# Fitting a nanobody to a helix-turn-helix DNA-binding domain

The site on this helix-turn-helix DNA-binding domain posed a problem of mixed chemistry. Its largely helical surface placed small and branched hydrocarbon side chains beside acidic and basic ones, so a binder had to cover the former without stranding the latter away from water or a polar partner. All structures and outcomes described here came from prediction, and real binding may differ.

Target sequence: MSLLADLAGLQPRTCPACDWAGARSKQERAEINTAVESAKRGEVQFTDVLRVLVKHGMPDMNPQSWRHHARNHHVPD

Starting nanobody: EVQLVESGGGLVQAGGSLRLSCAASGRTLIFYYIGWFRQAPGKERTFVARILGFLGDTYYADSVKGRFTISRDNAKNTVYLQMNSLKPEDTAIYYCAARRFLSGDGDYDYWGQGTQVTVSS

Here is the predicted structure of the unmutated complex.
Amino acid sequence: MSLLADLAGLQPRTCPACDWAGARSKQERAEINTAVESAKRGEVQFTDVLRVLVKHGMPDMNPQSWRHHARNHHVPD
Amino acid sequence: EVQLVESGGGLVQAGGSLRLSCAASGRTLIFYYIGWFRQAPGKERTFVARILGFLGDTYYADSVKGRFTISRDNAKNTVYLQMNSLKPEDTAIYYCAARRFLSGDGDYDYWGQGTQVTVSS
Repeated sequence: MSLLADLAGLQPRTCPACDWAGARSKQERAEINTAVESAKRGEVQFTDVLRVLVKHGMPDMNPQSWRHHARNHHVPD
Repeated sequence: EVQLVESGGGLVQAGGSLRLSCAASGRTLIFYYIGWFRQAPGKERTFVARILGFLGDTYYADSVKGRFTISRDNAKNTVYLQMNSLKPEDTAIYYCAARRFLSGDGDYDYWGQGTQVTVSS
């Protein structure tokens, strides 16, 4: 289960990044998931992934919040 | 290790079009910038366009904006350069090149053999 699929499944009412990601094409979502998983393995930088996502229309967030979401697949309370 | 093979070059009349292909093997391109460069005889190699495999982020040299379009097909591990409204000044050997998507800038590490494009008046 990819981070983006996890975020879409959790979809808190105020998660604009989740809404944006869910509106991407199937191919785009697959690419996003691959990039996030590669960042979790240290193969690319979380900040670089964020930069590309924001350039493509994802709502910006501070790098610490992005890194936290990408590293943790927390189920809401 | 990435291996790149260009194809699609040839002779074309001014105002015509060509589509170049850059087929990659060895690694998937999603974490690579793939760039097209060109070199006319006796001149330095110059940048034409680049695309990031991830989400298709593109950038073009001013001299080709509006005439050339770079695209990719990640399933085929291939990058394309659609060249329209060709001018004699576009005559060159066209090279595709790849570098990893990293936070720092770097030179392109992998290069194809090149494909000749000749635009006659």

Residues are numbered sequentially along each chain, without an antibody numbering scheme. Initially, the binder's CDR1 lay against target E31, T34, A35, S38 and V44. CDR2 covered a patch around target I32 and V52, CDR3 reached target D48, and framework R72 and N74 made polar bonds to target E31. Each candidate carried one or two swaps in the binder and was compared with the current lead, the best design up to that point.

## 1. F54L

F54L improved the modelled interface. In CDR2, phenylalanine had packed against target E31, I32, A35, V49, V52 and L53, whereas leucine kept only E31, A35 and V52. Binder L55 now reached target L53 and binder N74 gained a backbone hydrogen bond to target Q27, although binder S103 lost its bond to target D48. The smaller side chain may have let the loop settle more comfortably. This candidate became the current lead.

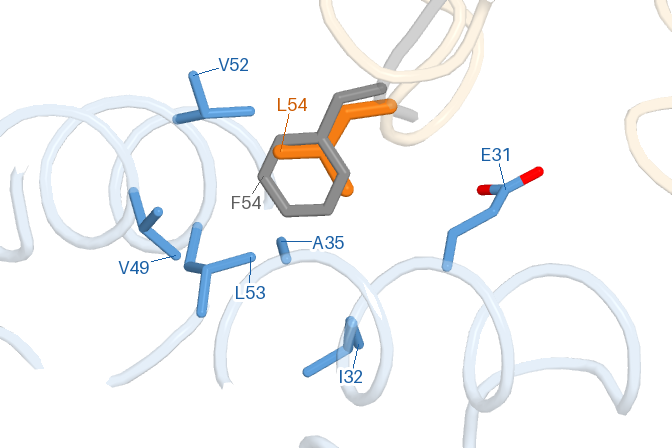
F54L, with the old side chain in gray, the new one in orange and target E31, I32, A35, V49, V52 and L53 in blue. These views use one predicted model apiece and draw its polar contacts as dashes; some don't hold up in repeat predictions, and the text doesn't count them.

## 2. F101M+L102V

Predicted affinity increased with F101M+L102V in CDR3. Phenylalanine had only grazed target D48 and V52, but methionine packed against both and against V49, perhaps because its flexible chain could follow the surface. Valine at 102 largely gave up leucine's contact with target D48, and the bond to target Q27 disappeared. Both swaps were carried forward, their separate contributions unknown.

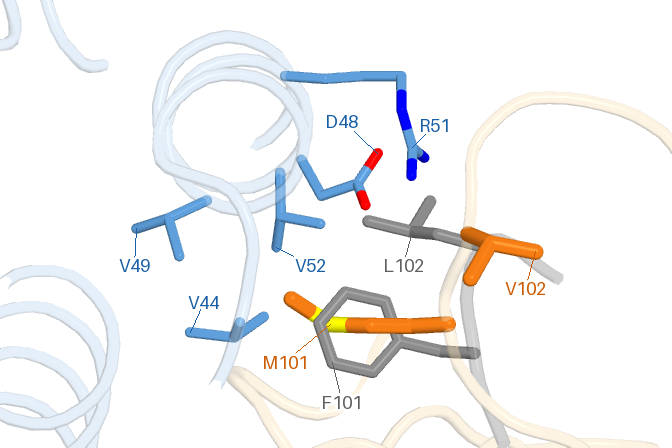
F101M+L102V near target V44, D48, V49, R51 and V52.

## 3. L54M+L55E

L54M+L55E ranked far worse, and the complex could not be modelled with confidence. These CDR2 leucines had covered the hydrophobic patch, with binder L55 against target E28, I32, L53 and H56. Glutamate would bring a negative charge to that patch, close to target E28 and E31. This was a plausible penalty, though methionine may also have contributed.

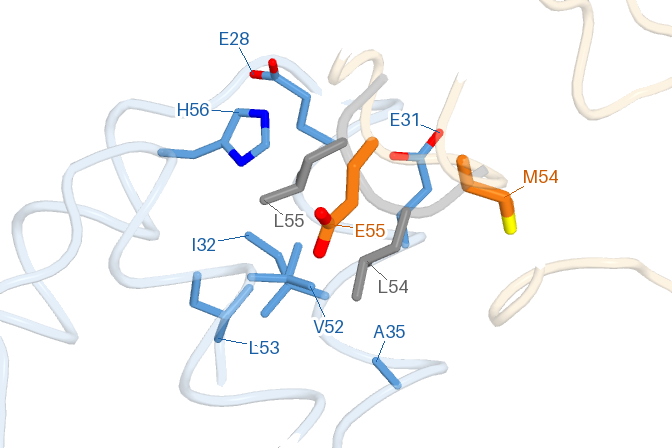
L54M+L55E laid onto the earlier design's pose, with target E28, E31, I32, A35, V52, L53 and H56.

## 4. D57Q+S103Y

Predicted binding was essentially unchanged by D57Q+S103Y. Glutamine in CDR2 still touched target K55 but lacked aspartate's salt bridge. In CDR3, tyrosine packed against target R51 and made a backbone hydrogen bond to D48, both of which serine had scarcely reached. Gains and losses may have cancelled, and the current lead was retained.

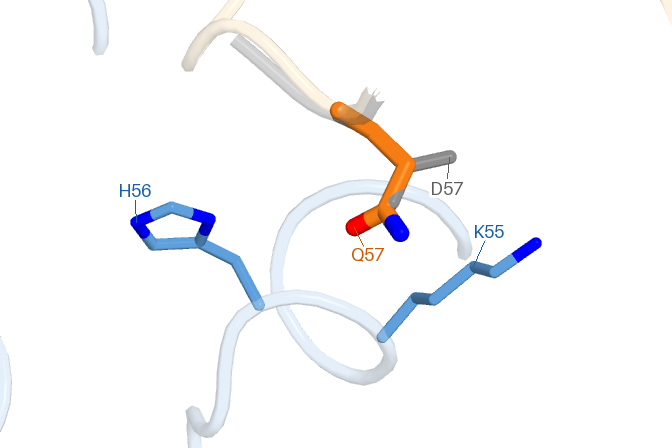
D57Q beside target K55 and H56.

## 5. Y33H+L54M

With Y33H+L54M, the modelled interface deteriorated sharply and no reliable pose emerged. Binder Y33 in CDR1 had made no consistent target contact, whereas binder L54 had rested on target E31, A35 and V52. Methionine at 54 had now featured in two heavy losses, which cast suspicion on it without isolating its effect.

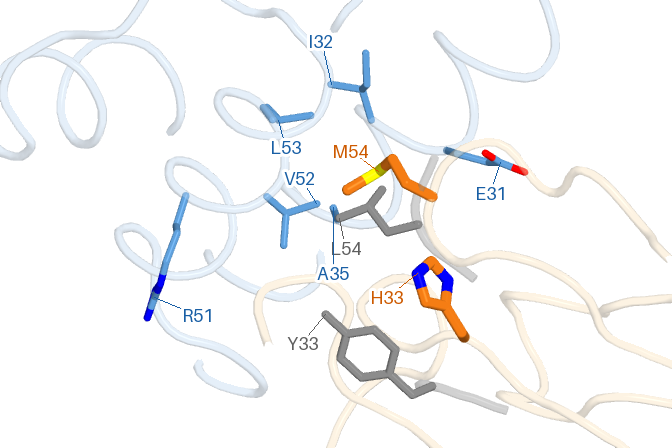
Y33H+L54M with target E31, I32, A35, R51, V52 and L53.

## 6. D57W

D57W was predicted to impair binding severely, leaving the binder's placement uncertain. Tryptophan removed the salt bridge to target K55 and put a large ring system at a polar edge. Since the glutamine-containing candidate had lost that bridge with little net effect, bulk was the likelier problem.

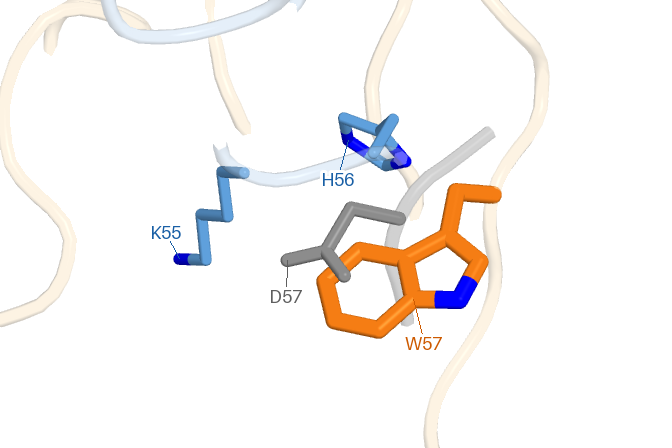
D57W next to target K55 and H56.

## 7. F31M

Predicted affinity decreased with F31M in CDR1. Methionine preserved phenylalanine's contacts with target A35 and V44 but lost S38, while binder L54 gained target I32. So modest a redistribution did not clearly explain the decline, and phenylalanine stayed in the current lead.

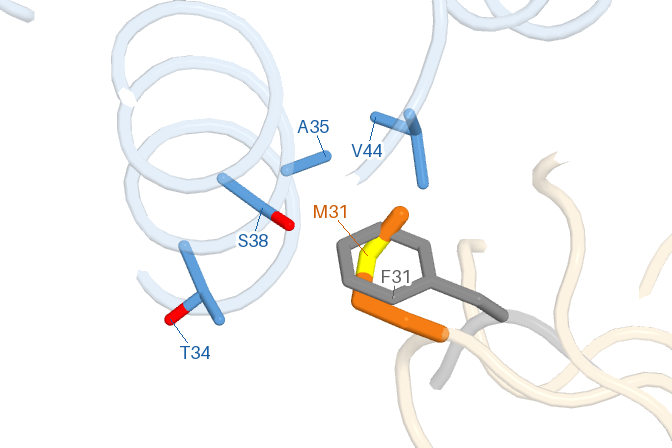
F31M among target T34, A35, S38 and V44.

## 8. L52W

L52W ranked much worse. Tryptophan extended this CDR2 position's contact from target V52 to D48 and V49, and binder Y33 gained a hydrogen bond to target R51. However, binder I30 lost target E31, and binder F31 exchanged target A35 and V44 for E43. The large ring appeared to win its contacts by displacing CDR1.

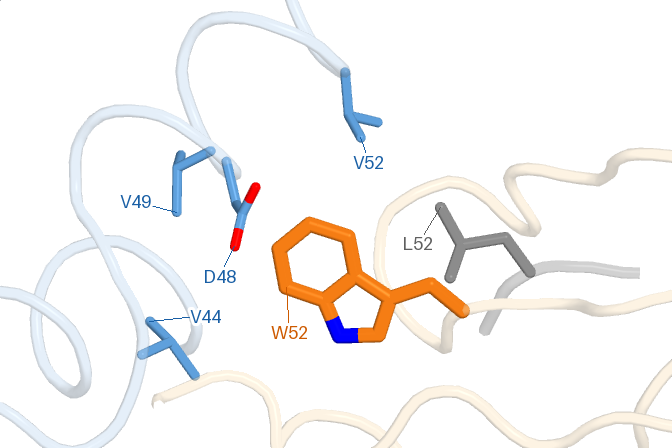
L52W with target V44, D48, V49 and V52.

## 9. S103R

S103R made no appreciable difference to predicted binding and was not adopted. Like serine, arginine only brushed target D48 and R51. Although its charge could in principle complement D48, no salt bridge formed.

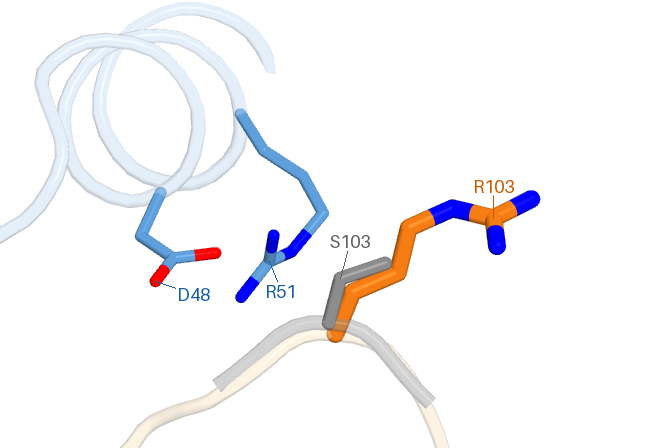
S103R near target D48 and R51.

## 10. G53R

Predicted binding was far weaker with G53R in CDR2. Arginine, like glycine, hardly reached target E31. Binder D57 and T58 gained hydrogen bonds to target H56 and K55 respectively, but framework N74 lost its bond to target E31. Adding a side chain probably reshaped a loop that relied on glycine's compactness or backbone freedom.

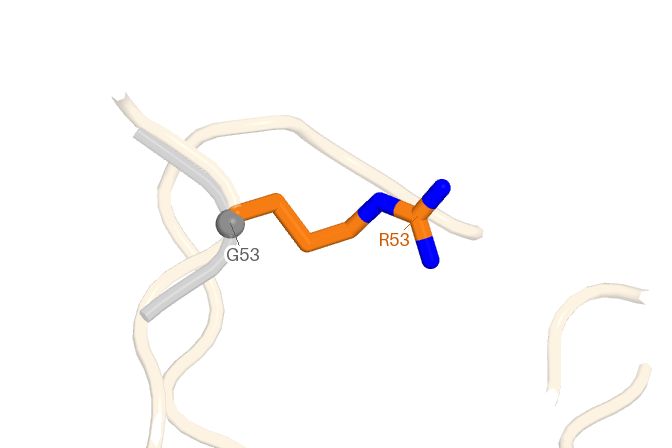
G53R, with no target residue close enough to be drawn.

## 11. L55F+G104D

L55F+G104D ranked far below the current lead and yielded no dependable pose. Binder L55 had combined hydrophobic packing with backbone hydrogen bonds to target E31 and H56, whereas G104 in CDR3 had no stable target contact. Either an oversized ring or the loss of a flexible glycine could have been responsible.

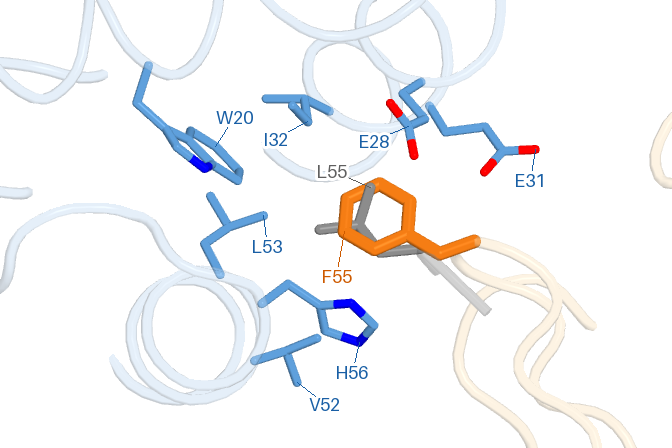
L55F with target W20, E28, E31, I32, V52, L53 and H56.

## 12. L55F

L55F alone was predicted to impair binding greatly, so the preceding loss did not require G104D. Phenylalanine kept leucine's packing partners and added target W20 and E31, but the backbone hydrogen bond to target H56 was lost. The ring probably fitted this recess less well than leucine, despite touching more of it.

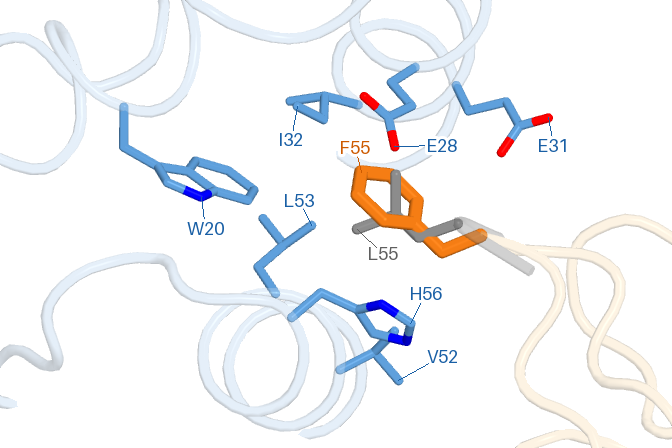
L55F surrounded by target W20, E28, E31, I32, V52, L53 and H56.

## 13. G56I

The modelled interface deteriorated drastically with G56I, and no convincing pose remained. This CDR2 glycine had only skimmed target H56, so its value was probably structural. Isoleucine, branched close to the backbone, may have prevented the turn that positioned binder L54 and L55.

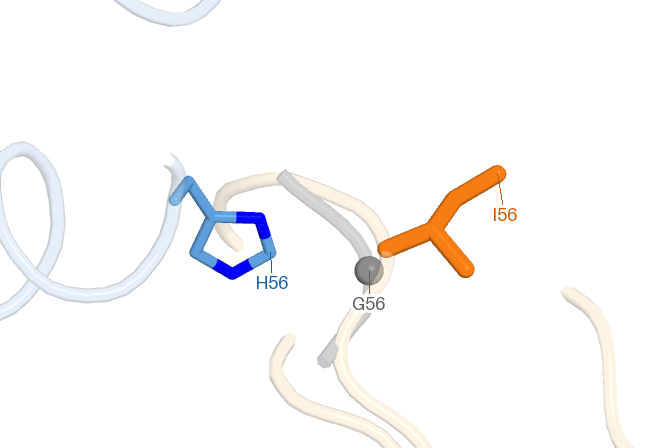
G56I beside target H56.

## 14. V102Y

V102Y weakened predicted binding. Valine in CDR3 had lain at the fringe of target D48 and R51, and tyrosine kept only a faint contact with R51. The larger side chain added no packing, though the contacts offered little further explanation.

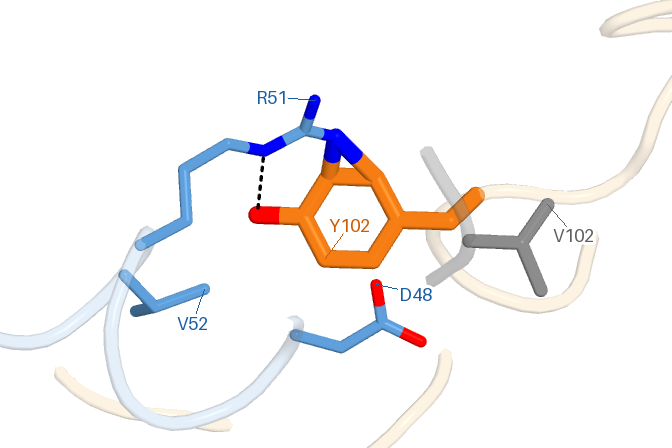
V102Y near target D48, R51 and V52.

## 15. I30N

Predicted affinity decreased steeply with I30N. Isoleucine in CDR1 had packed against target E31 and T34, whereas asparagine held no lasting contact, and binder L55 also lost target L53. A polar amide was apparently a poor substitute for hydrocarbon resting on the nonpolar parts of those side chains.

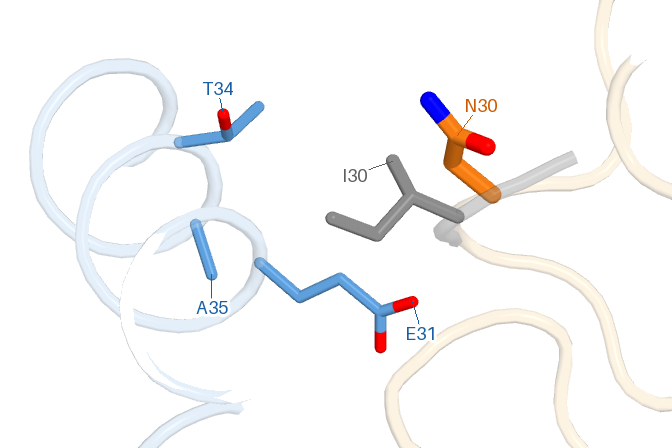
I30N with target E31, T34 and A35.

## 16. F31T

F31T ranked better and became the current lead. Threonine kept target A35 and V44 while giving up S38. Binder L54 gained target I32 and L53, the latter relinquished by binder L55. Binder D57 gained a hydrogen bond to target H56, while binder R100 lost one to the backbone of target E43. Methionine had made the same direct contacts yet ranked worse, suggesting that threonine's compact shape helped by letting CDR2 seat more closely.

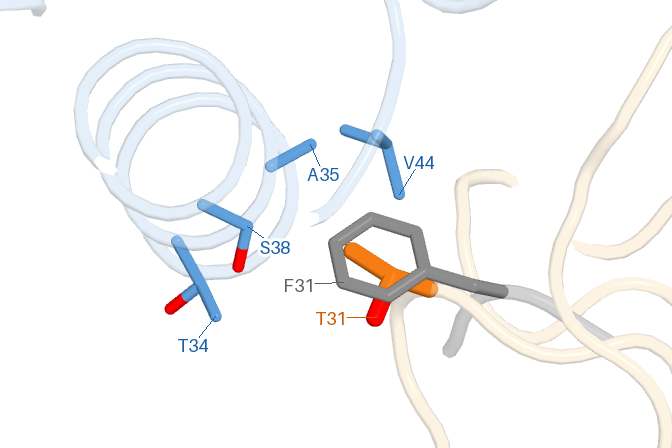
F31T among target T34, A35, S38 and V44.

## 17. T28P+I30Y

T28P+I30Y in CDR1 was predicted to impair binding. The pose shifted, and proline packed against target E43 and V44, where threonine had merely grazed T34. Tyrosine covered target T34, A35 and S38 but lost isoleucine's contact with E31. Binder T31 moved from target A35 and V44 to D48 and V49, and binder L54 lost target I32. The new arrangement seemed to fit less well, though neither swap could be singled out.

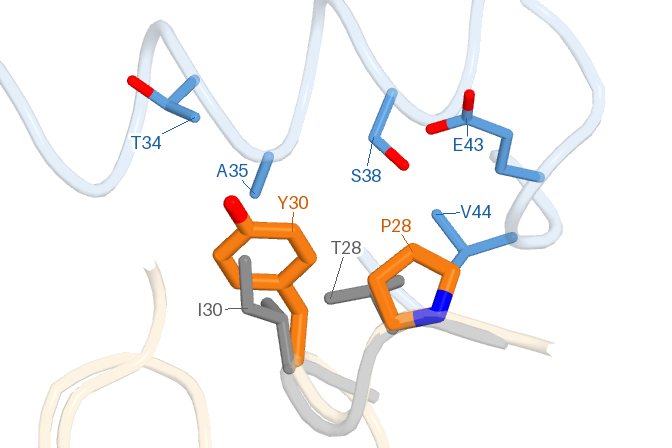
T28P+I30Y, with the old binder laid onto the new pose, near target T34, A35, S38, E43 and V44.

## 18. S103T

S103T ranked about level with the current lead and was not kept. Serine by now made a backbone hydrogen bond to target D48, which threonine preserved while adding another hydrogen bond to the same residue. At this probably exposed edge, competition from water may have left the extra bond worth little.

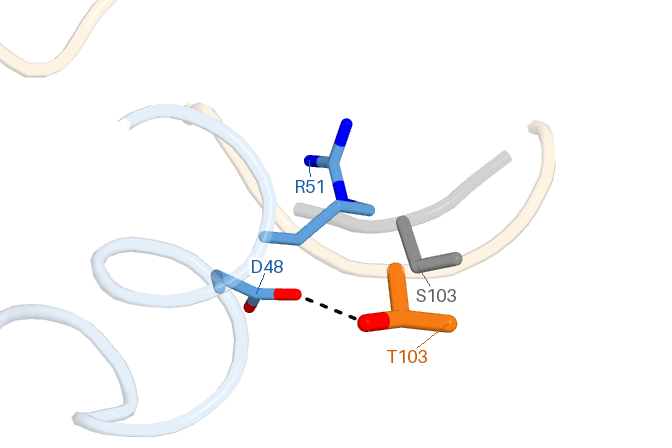
S103T beside target D48 and R51.

## The resulting design

The best design overall was candidate 16, carrying F31T+F54L+F101M+L102V. It ranked far better than the starting nanobody, and its interface was predicted with confidence.

Final sequence: EVQLVESGGGLVQAGGSLRLSCAASGRTLITYYIGWFRQAPGKERTFVARILGLLGDTYYADSVKGRFTISRDNAKNTVYLQMNSLKPEDTAIYYCAARRMVSGDGDYDYWGQGTQVTVSS

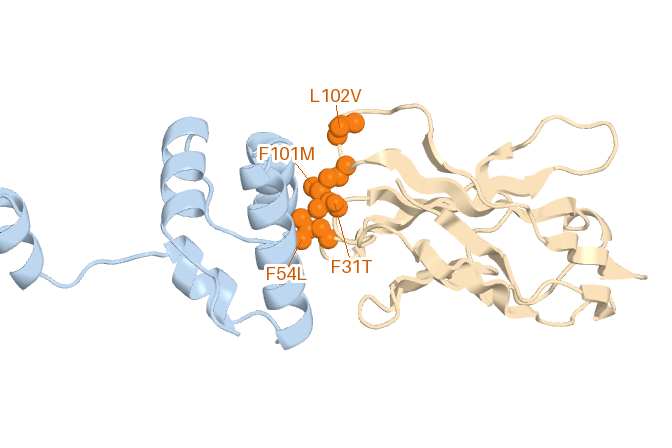
The final complex, with the target in pale blue, the binder in pale orange and side chains that differ from the start as orange spheres.

## What the target asked of a binder

The predictions favored medium-sized aliphatic side chains at the centre, with binder L52, L54 and L55 covering target I32, A35, V52 and L53. In CDR1, they favored hydrophobic I30 against target E31 and T34, and compact T31 against target A35 and V44. In CDR3, flexible M101 lay over target D48, V49 and V52, having entered together with V102.

Polar contacts bordered this core. Binder R72 and N74 held target E31, binder R27 paired with target E43, and binder D57 met target K55 and H56. Position 103 accepted several side chains without predicted benefit.

The predictions disfavored large aromatic rings at binder positions 52, 55, 57 and 102, methionine at 31, asparagine at 30, and bulky replacements for the glycines at 53 and 56. Overall, they favored side chains sized to keep CDR1 and CDR2 seated together over larger ones that simply touched more of the target.